Side-chain edits to a minibinder for a fungal cupin protein

The site considered here, on a cupin type-2 domain-containing protein from Aureobasidium pullulans, poses a problem of mixed chemistry. Nonpolar side chains on its strands lie beside an arginine and among loops rich in proline and glycine, so a binder must cover greasy surface while accommodating charge and exposed backbone. All structures and outcomes described here are computed predictions, not measurements.

Target sequence: MAHKGELPQYQRLITAHNDEGKAVFAKVDETGPWNGVMNDTVGFSLGYTTSTTPADMTDDKDIAQYKEHLVTPPGLVNKQGSVLRFVDCPPGSTSPMHRTVSLDYGVVLIGEMELVLDSGETRVMKVGDVAVQRGTNHAWRNTSDTEWARMMYVLQPSLPISINGKPLDEDLGHMTGVPASS

Starting binder sequence: GVTEEQFKELERIMERVAAKVERTGDAAIGEYLFQLGMVYSHLRASMRNAPEGQAMYAELKRELEKLLQ

In silico complex, binder last:
Amino acid sequence: MAHKGELPQYQRLITAHNDEGKAVFAKVDETGPWNGVMNDTVGFSLGYTTSTTPADMTDDKDIAQYKEHLVTPPGLVNKQGSVLRFVDCPPGSTSPMHRTVSLDYGVVLIGEMELVLDSGETRVMKVGDVAVQRGTNHAWRNTSDTEWARMMYVLQPSLPISINGKPLDEDLGHMTGVPASS
Amino acid sequence: GVTEEQFKELERIMERVAAKVERTGDAAIGEYLFQLGMVYSHLRASMRNAPEGQAMYAELKRELEKLLQ
């Protein structure tokens, strides 16, 4: 399904090898595949996955598994490998406050985002700014009331962290990162 | 507009879906629940008084209910 948000499509190129061992472009769609959630209210694009660590690219196994993930998604984190994901955030939106058991690189590609941590600390991030998330409970807020934003994420599975004997497990159910209006 | 009672109803359904995800370990449902949580946030923050707000509420409720059965 083509992305219907206000932001442009992104080109996503995958390389491979020909029978001579020379680098070529794999024969896959070169436009990132978007899933427009509820009539494009939010955009999610699964850009790539790997399913072993280190990645096993023998016989294009990684490409084949990625194509399967486009039909049967791995979840936010792939426990056996990496996830490359793009998210288009509508104006004024905030993600759920959540934790994945992962090491994440997050980059602002379009617009401006605020990273909100469960301690109450926040930082505004502009295009090109990077967050390294170390299994931390957080929310992503689009700071604009009028413009869409785009984030790129790479998630890698991690060992769980315990603080004072308390394991910091996956938590995807925190739905109210925004205070009630008054 | 979409009322606080309607938002509380959606939150209760999301909690039930989250509990199902924990019981089953269904990662795809977990991801979709997360995506619908972003829709919930957008509805609450930006669309609750818009002409399409009630339609968004109704569709969001239907999508969440599909995840329960």

The binder has 69 residues and meets the target mainly through its second helix, with further contacts from the first and third. Each mutant is made from, and compared with, the working design, meaning the best design up to that point.

The first mutant changes glutamine 35 to asparagine in helix 2, where the glutamine rests against target Val37 and Phe44. The edit is computed to be unfavorable. Asn35 keeps both partners, but contacts shift elsewhere, and binder Phe34 leaves target Phe44 while gaining Leu172. The shorter amide may require the helix to settle differently.

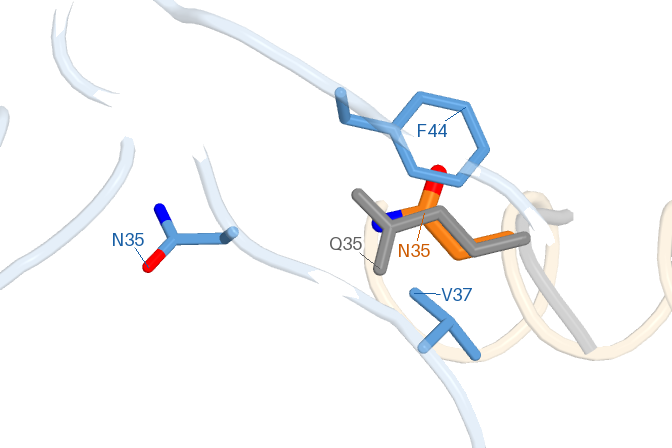
Glutamine 35 to asparagine near target Val37 and Phe44, with the old side chain in gray, the new in orange and target residues in blue. These views use one predicted model apiece and draw its polar contacts as dashes; the text goes by what most predictions agree on, which may be fewer bonds.

Farther along helix 2, histidine 42 to methionine replaces a ring lying against target Thr41 and Pro90. This mutant is computed to be unfavorable. Met42 touches the same residues and adds target Ser93, so lost contacts do not explain the result. A flat ring may suit the proline surface better than a flexible chain does.

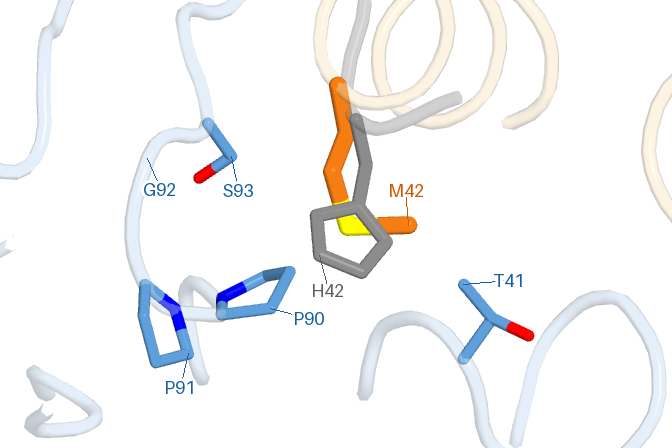
Histidine 42 to methionine, with target Thr41, Pro90 and Ser93.

Glutamate 31 to aspartate shortens a helix 2 side chain that touches target Gly75 and forms a salt bridge with target Arg85. The change is computed to be unfavorable. Asp31 retains the salt bridge but loses the glycine contact, suggesting that reach matters here as well as charge.

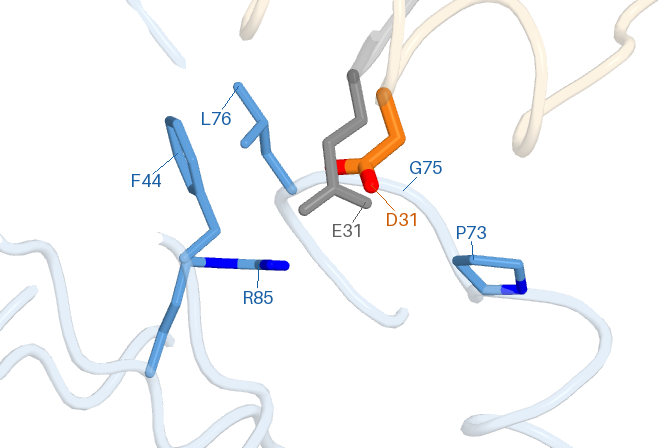
Glutamate 31 to aspartate, with target Gly75, Leu76 and Arg85.

The next mutant combines glutamate 22 to lysine, methionine 38 to valine and histidine 42 to tyrosine. Binder Glu22, in helix 1, has no lasting target contact; binder Met38 meets target Val42, Phe44, Val87 and Ser95; and the histidine meets target Thr41 and Pro90. The combination is computed to be favorable, and all three edits enter the working design. Lys22 makes no lasting contact either, Val38 keeps only target Val42 and Ser95, and Tyr42 keeps the histidine's partners. Binder Leu33, Phe34 and Val39 gain target Gly173, Ser95 and Val42, respectively. A broader ring against proline, or closer seating around the small valine, could be responsible, but the edits are not separated.

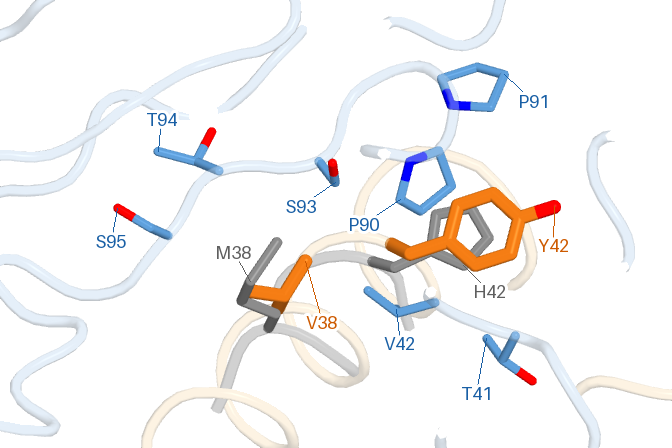
Methionine 38 to valine and histidine 42 to tyrosine, with target Thr41, Val42, Pro90 and Ser95.

Glutamate 31 to serine is then joined by glycine 37 to leucine and leucine 60 to tryptophan. The glutamate pairs with target Arg85 and touches Gly75 and Leu76, the glycine grazes target Thr94, Pro96 and Met175, and the leucine, in helix 3, contacts target Met38. Together the edits are computed to be strongly unfavorable, and no reliable binding arrangement is predicted. Removal of the salt bridge and crowding by either enlarged side chain are plausible causes.

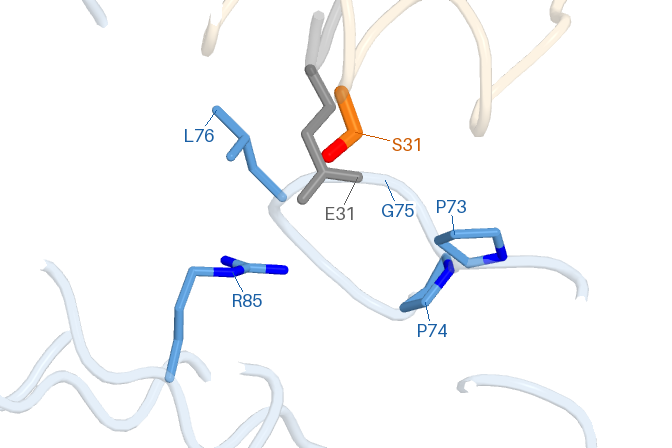
Glutamate 31 to serine, with target Gly75, Leu76 and Arg85.

Two helix 1 edits, methionine 14 to phenylalanine and glutamate 15 to leucine, accompany serine 41 to glutamine in helix 2. The methionine touches target Met175, and the glutamate hydrogen-bonds to target His174. The serine lies against target Ser93 and Thr94, bonding to the latter's backbone. This set is computed to be unfavorable. Phe14 now touches target His174, Leu15 target Met175 and Gln41 target Pro96, while binder Phe34 loses target Phe44 and Ser95. Both hydrogen bonds are gone, and the new packing probably fails to compensate.

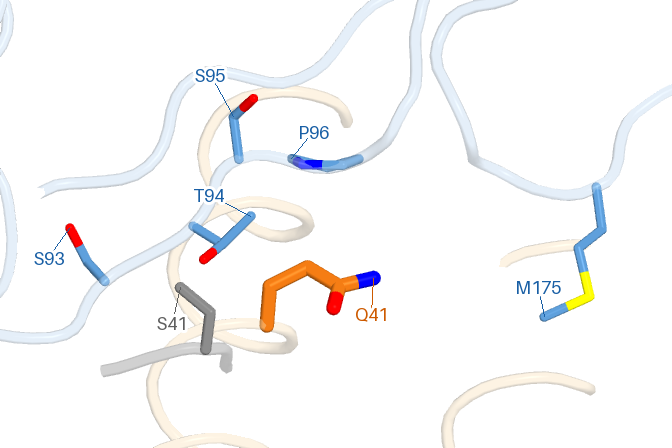
Serine 41 to glutamine, with target Ser93, Thr94 and Pro96.

Another mutant carries leucine 33 to phenylalanine, phenylalanine 34 to glycine and tyrosine 42 to tryptophan, all in helix 2. The leucine touches target Gly173, the phenylalanine sits among target Phe44, Leu76, Ser95, Pro96 and His98, and the tyrosine covers target Thr41 and Pro90. The result is computed to be strongly unfavorable, and the binder cannot be placed with confidence. Glycine would vacate the ring's pocket and could loosen the helix, although the two bulkier residues may also interfere.

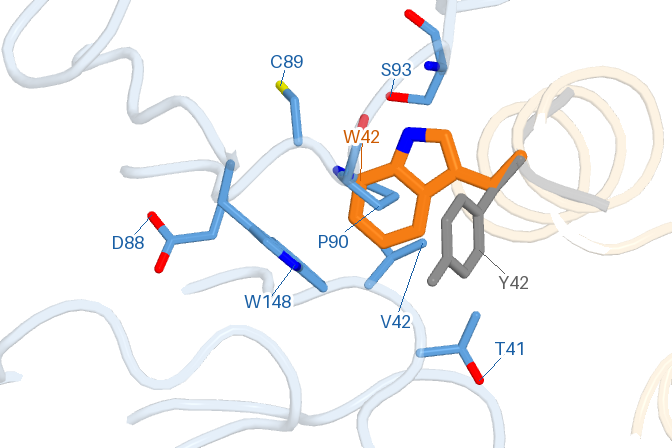
Tyrosine 42 to tryptophan, overlaid on the working design's pose, with target Thr41, Pro90 and Trp148.

Glutamate 31 to lysine, phenylalanine 34 to leucine and valine 39 to isoleucine come next. They alter the partner of target Arg85, the ring beside target Phe44, and a valine touching target Met38, Thr41 and Val42. The mutant is computed to be strongly unfavorable, with no dependable complex to inspect. Lysine would bring like charges together, and leucine lacks a flat aromatic face, so either could contribute.

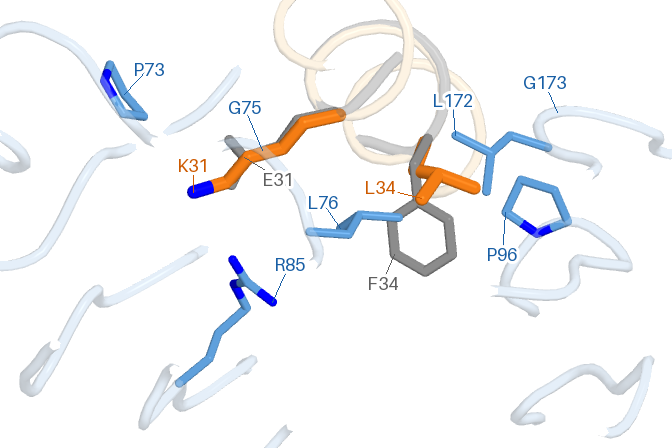
Phenylalanine 34 to leucine and glutamate 31 to lysine, overlaid on the working design's pose, with target Leu76, Arg85 and Pro96.

Phenylalanine 34 to lysine changes only the residue enclosed by target Phe44, Leu76, Ser95, Pro96 and His98. On its own, it is computed to be strongly unfavorable and leaves the binder's position uncertain. The likely reason is that a largely nonpolar pocket loses its ring and is offered a charge that is costly to bury.

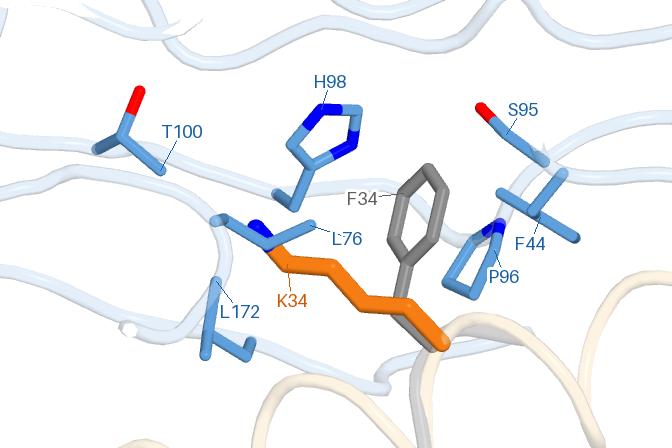
Phenylalanine 34 to lysine, overlaid on the working design's pose, with target Phe44, Leu76, Pro96 and His98.

Near the end of helix 2, serine 46 to lysine replaces a residue that hydrogen-bonds to the backbone of target Pro91. This edit is computed to be favorable and is carried forward. Lys46 bonds instead to the backbone of target Asp145. Binder Glu63 gains target Met38, while binder Glu15 loses its bond to target His174 and binder Val39 loses target Val42. Lysine's length probably helps by bringing a donor within reach of another loop.

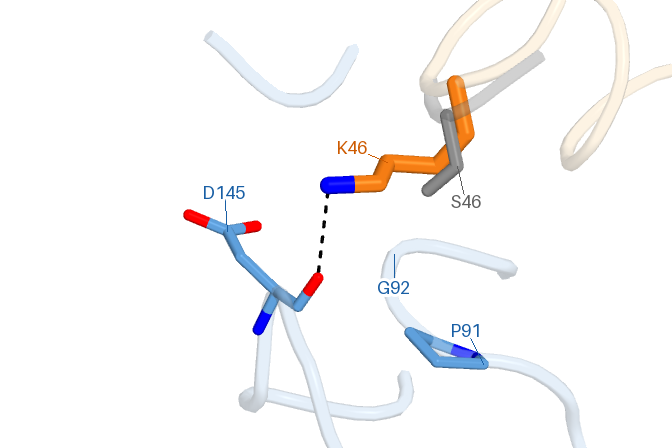
Serine 46 to lysine, with target Pro91, Gly92 and Asp145.

The working design next receives leucine 33 to valine, phenylalanine 34 to isoleucine and valine 39 to arginine. The old residues touch, respectively, target Gly173, the pocket around target Phe44, and target Met38 and Thr41. These edits are computed to be strongly unfavorable, and no trustworthy interface emerges. Branched isoleucine may fill the pocket poorly, and arginine would put a large charged group beside methionine, but their shares are unknown.

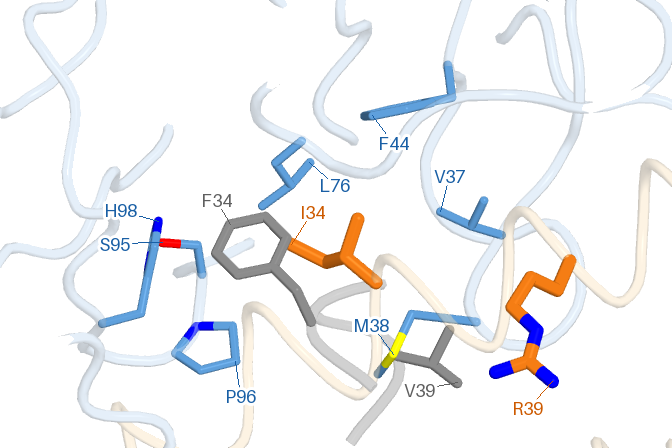
Phenylalanine 34 to isoleucine and valine 39 to arginine, with target Met38, Phe44, Leu76 and His98.

Glycine 37 to alanine is combined with valine 38 to methionine and glutamate 59 to glutamine. The glycine skims target Thr94, Pro96 and Met175, and the valine meets target Val42 and Ser95. The glutamate, in helix 3, touches target Met38 and hydrogen-bonds to target Asn39. The mutant is computed to be neutral and is not retained. Ala37 rests on target Pro96, binder Met38 adds target Phe44, Val87 and Cys89, and Gln59 preserves the glutamate's contacts, while binder Leu33 loses target Gly173. The added packing brings no evident net gain.

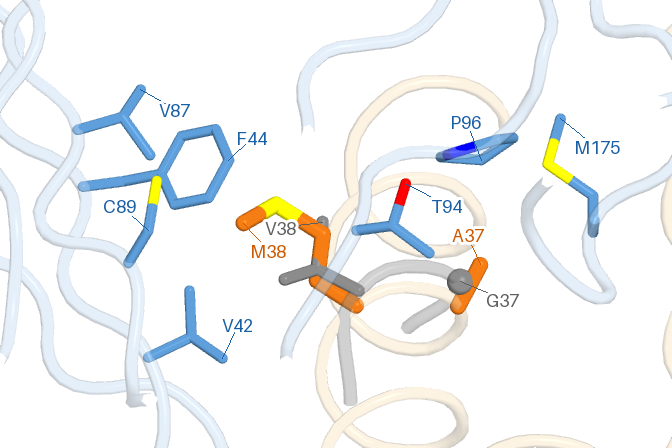
Valine 38 to methionine and glycine 37 to alanine, with target Val42, Phe44, Val87 and Pro96.

Valine 38 to methionine recurs with arginine 12 to glutamate and alanine 19 to glutamate. The valine contacts target Val42 and Ser95, whereas the two helix 1 residues have no persistent partner on the target. This combination is computed to be neutral, leaving the working design unchanged. Methionine again adds target Phe44, Val87 and Cys89, and neither glutamate engages the target. Position 38 thus seems to accept either nonpolar residue, which points indirectly to binder Tyr42 as a source of the earlier gain.

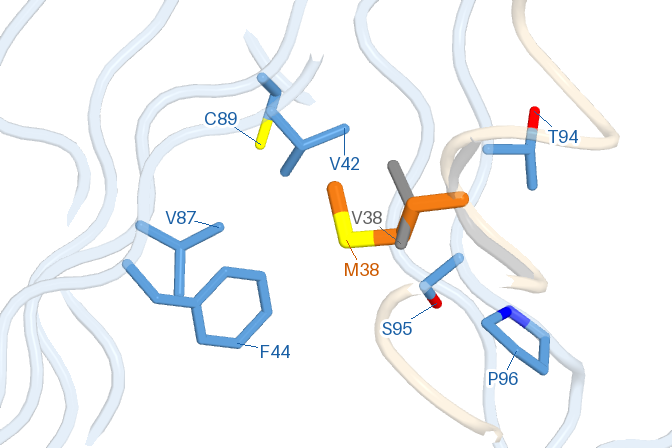
Valine 38 to methionine, with target Val42, Phe44, Val87 and Cys89.

A further mutant contains phenylalanine 34 to glutamate, leucine 36 to glutamine and valine 38 to aspartate. The ring occupies the pocket beside target Phe44, the leucine touches target Met38, and the valine touches target Val42 and Ser95. The set is computed to be strongly unfavorable, without a credible bound structure. Burying two carboxylates against mostly nonpolar surface would probably cost too much lost hydration.

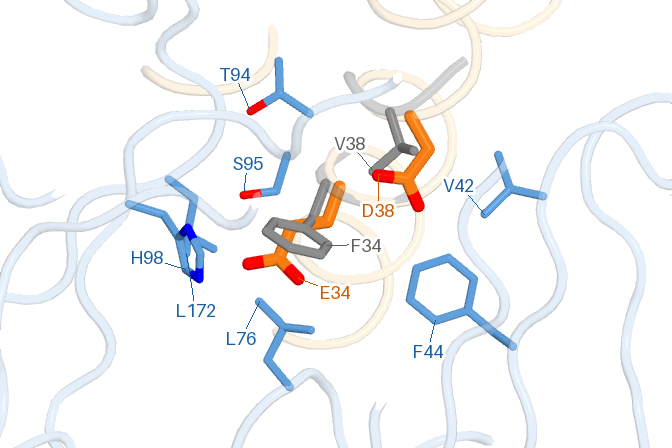
Valine 38 to aspartate and phenylalanine 34 to glutamate, overlaid on the working design's pose, with target Val42, Phe44 and Leu76.

Glutamate 59 to glutamine is then made alone, at the residue that touches target Met38 and bonds to target Asn39. It is computed to be neutral and is not adopted. Gln59 maintains both interactions, suggesting that the negative charge is dispensable here.

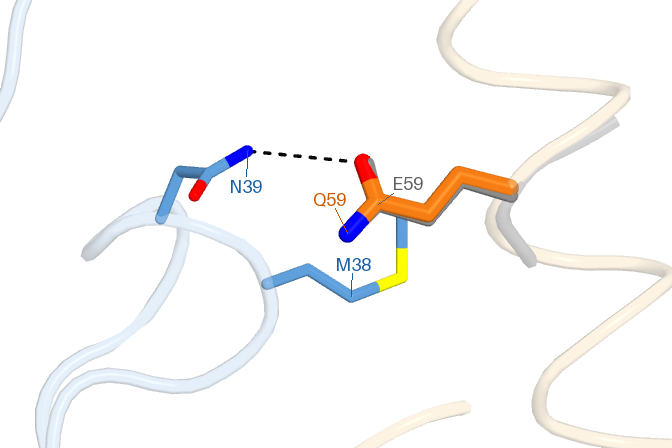
Glutamate 59 to glutamine, with target Met38 and Asn39.

Glycine 37 to alanine and glutamate 59 to glutamine are also tried with arginine 48 to lysine. The glycine lightly contacts target Thr94, Pro96 and Met175, the glutamate engages target Met38 and Asn39, and the arginine, in a binder loop, has no stable target contact. The outcome is computed to be neutral, so the working design stands. Ala37 meets target Pro96, Lys48 brushes target Ser181 and Ser182, and Gln59 loses the hydrogen bond. Small gains and losses may cancel, and there appears to be room for a methyl group at binder position 37.

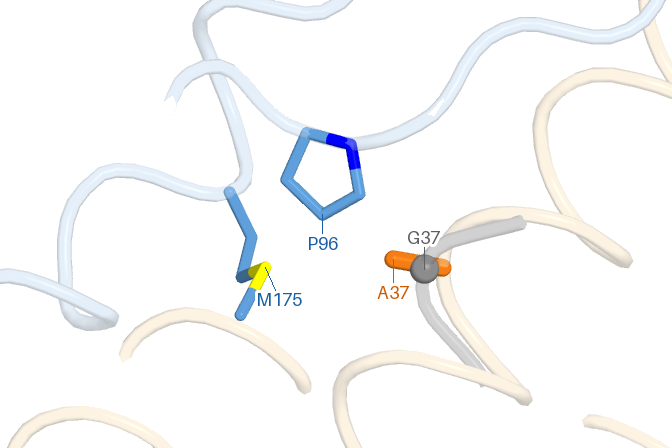
Glycine 37 to alanine, with target Pro96 and Met175.

Alanine 27 to asparagine, leucine 36 to lysine and serine 41 to alanine are spread along helix 2. The alanine grazes target Pro74 and Gly75, the leucine lies against target Met38, and the serine bonds to the backbone of target Thr94. This mutant is computed to be strongly unfavorable, and its placement on the target is unresolved. Losing the serine hydroxyl and putting a charge beside methionine are both possible causes, though no edit is isolated.

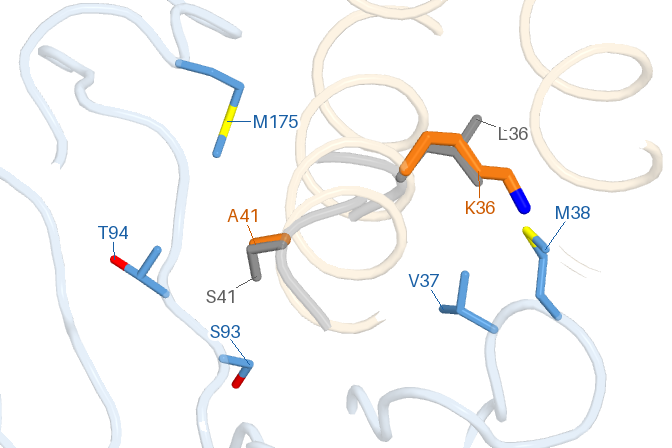
Serine 41 to alanine and leucine 36 to lysine, overlaid on the working design's pose, with target Met38, Ser93 and Thr94.

The best design overall carries glutamate 22 to lysine, methionine 38 to valine, histidine 42 to tyrosine and serine 46 to lysine. It is computed to be favorable relative to the start, and its interface is predicted with confidence.

Final binder sequence: GVTEEQFKELERIMERVAAKVKRTGDAAIGEYLFQLGVVYSYLRAKMRNAPEGQAMYAELKRELEKLLQ

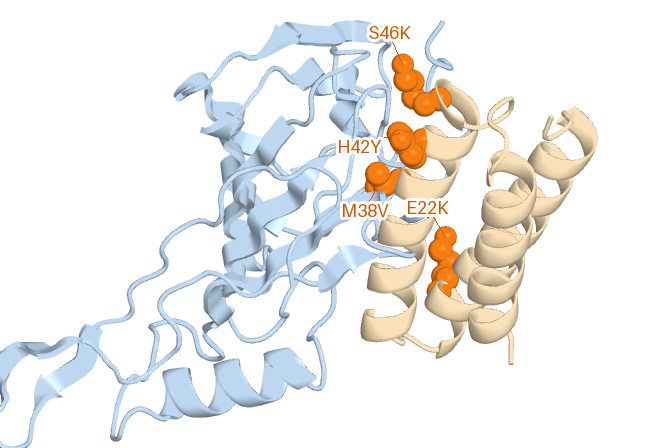
The final complex, with the target in pale blue, the binder in pale orange and side chains that differ from the start as orange spheres.

For this target, the predictions favor an interface carried by helix 2, with phenylalanine at position 34 seated among target Phe44, Leu76, Pro96 and His98. Every mutant lacking that ring is strongly unfavorable, although only lysine is tested alone. They favor glutamate over aspartate at 31, facing target Arg85, and glutamine over asparagine at 35. They also favor a ring at 42 against target Pro90, with tyrosine the likeliest choice, and lysine at 46 reaching the backbone of target Asp145. Valine or methionine appears acceptable at 38, glycine or alanine at 37, and glutamate or glutamine at 59.

On the weaker evidence of combined edits, the predictions favor keeping binder Ser41 for its backbone hydrogen bond, and binder Leu36, Val39 and Leu60 as a nonpolar surround for target Met38. They argue against charge at binder position 34 and, less certainly, against charge at 36, 38 or 39, bulk at 37, and loss or reversal of the negative charge at 31.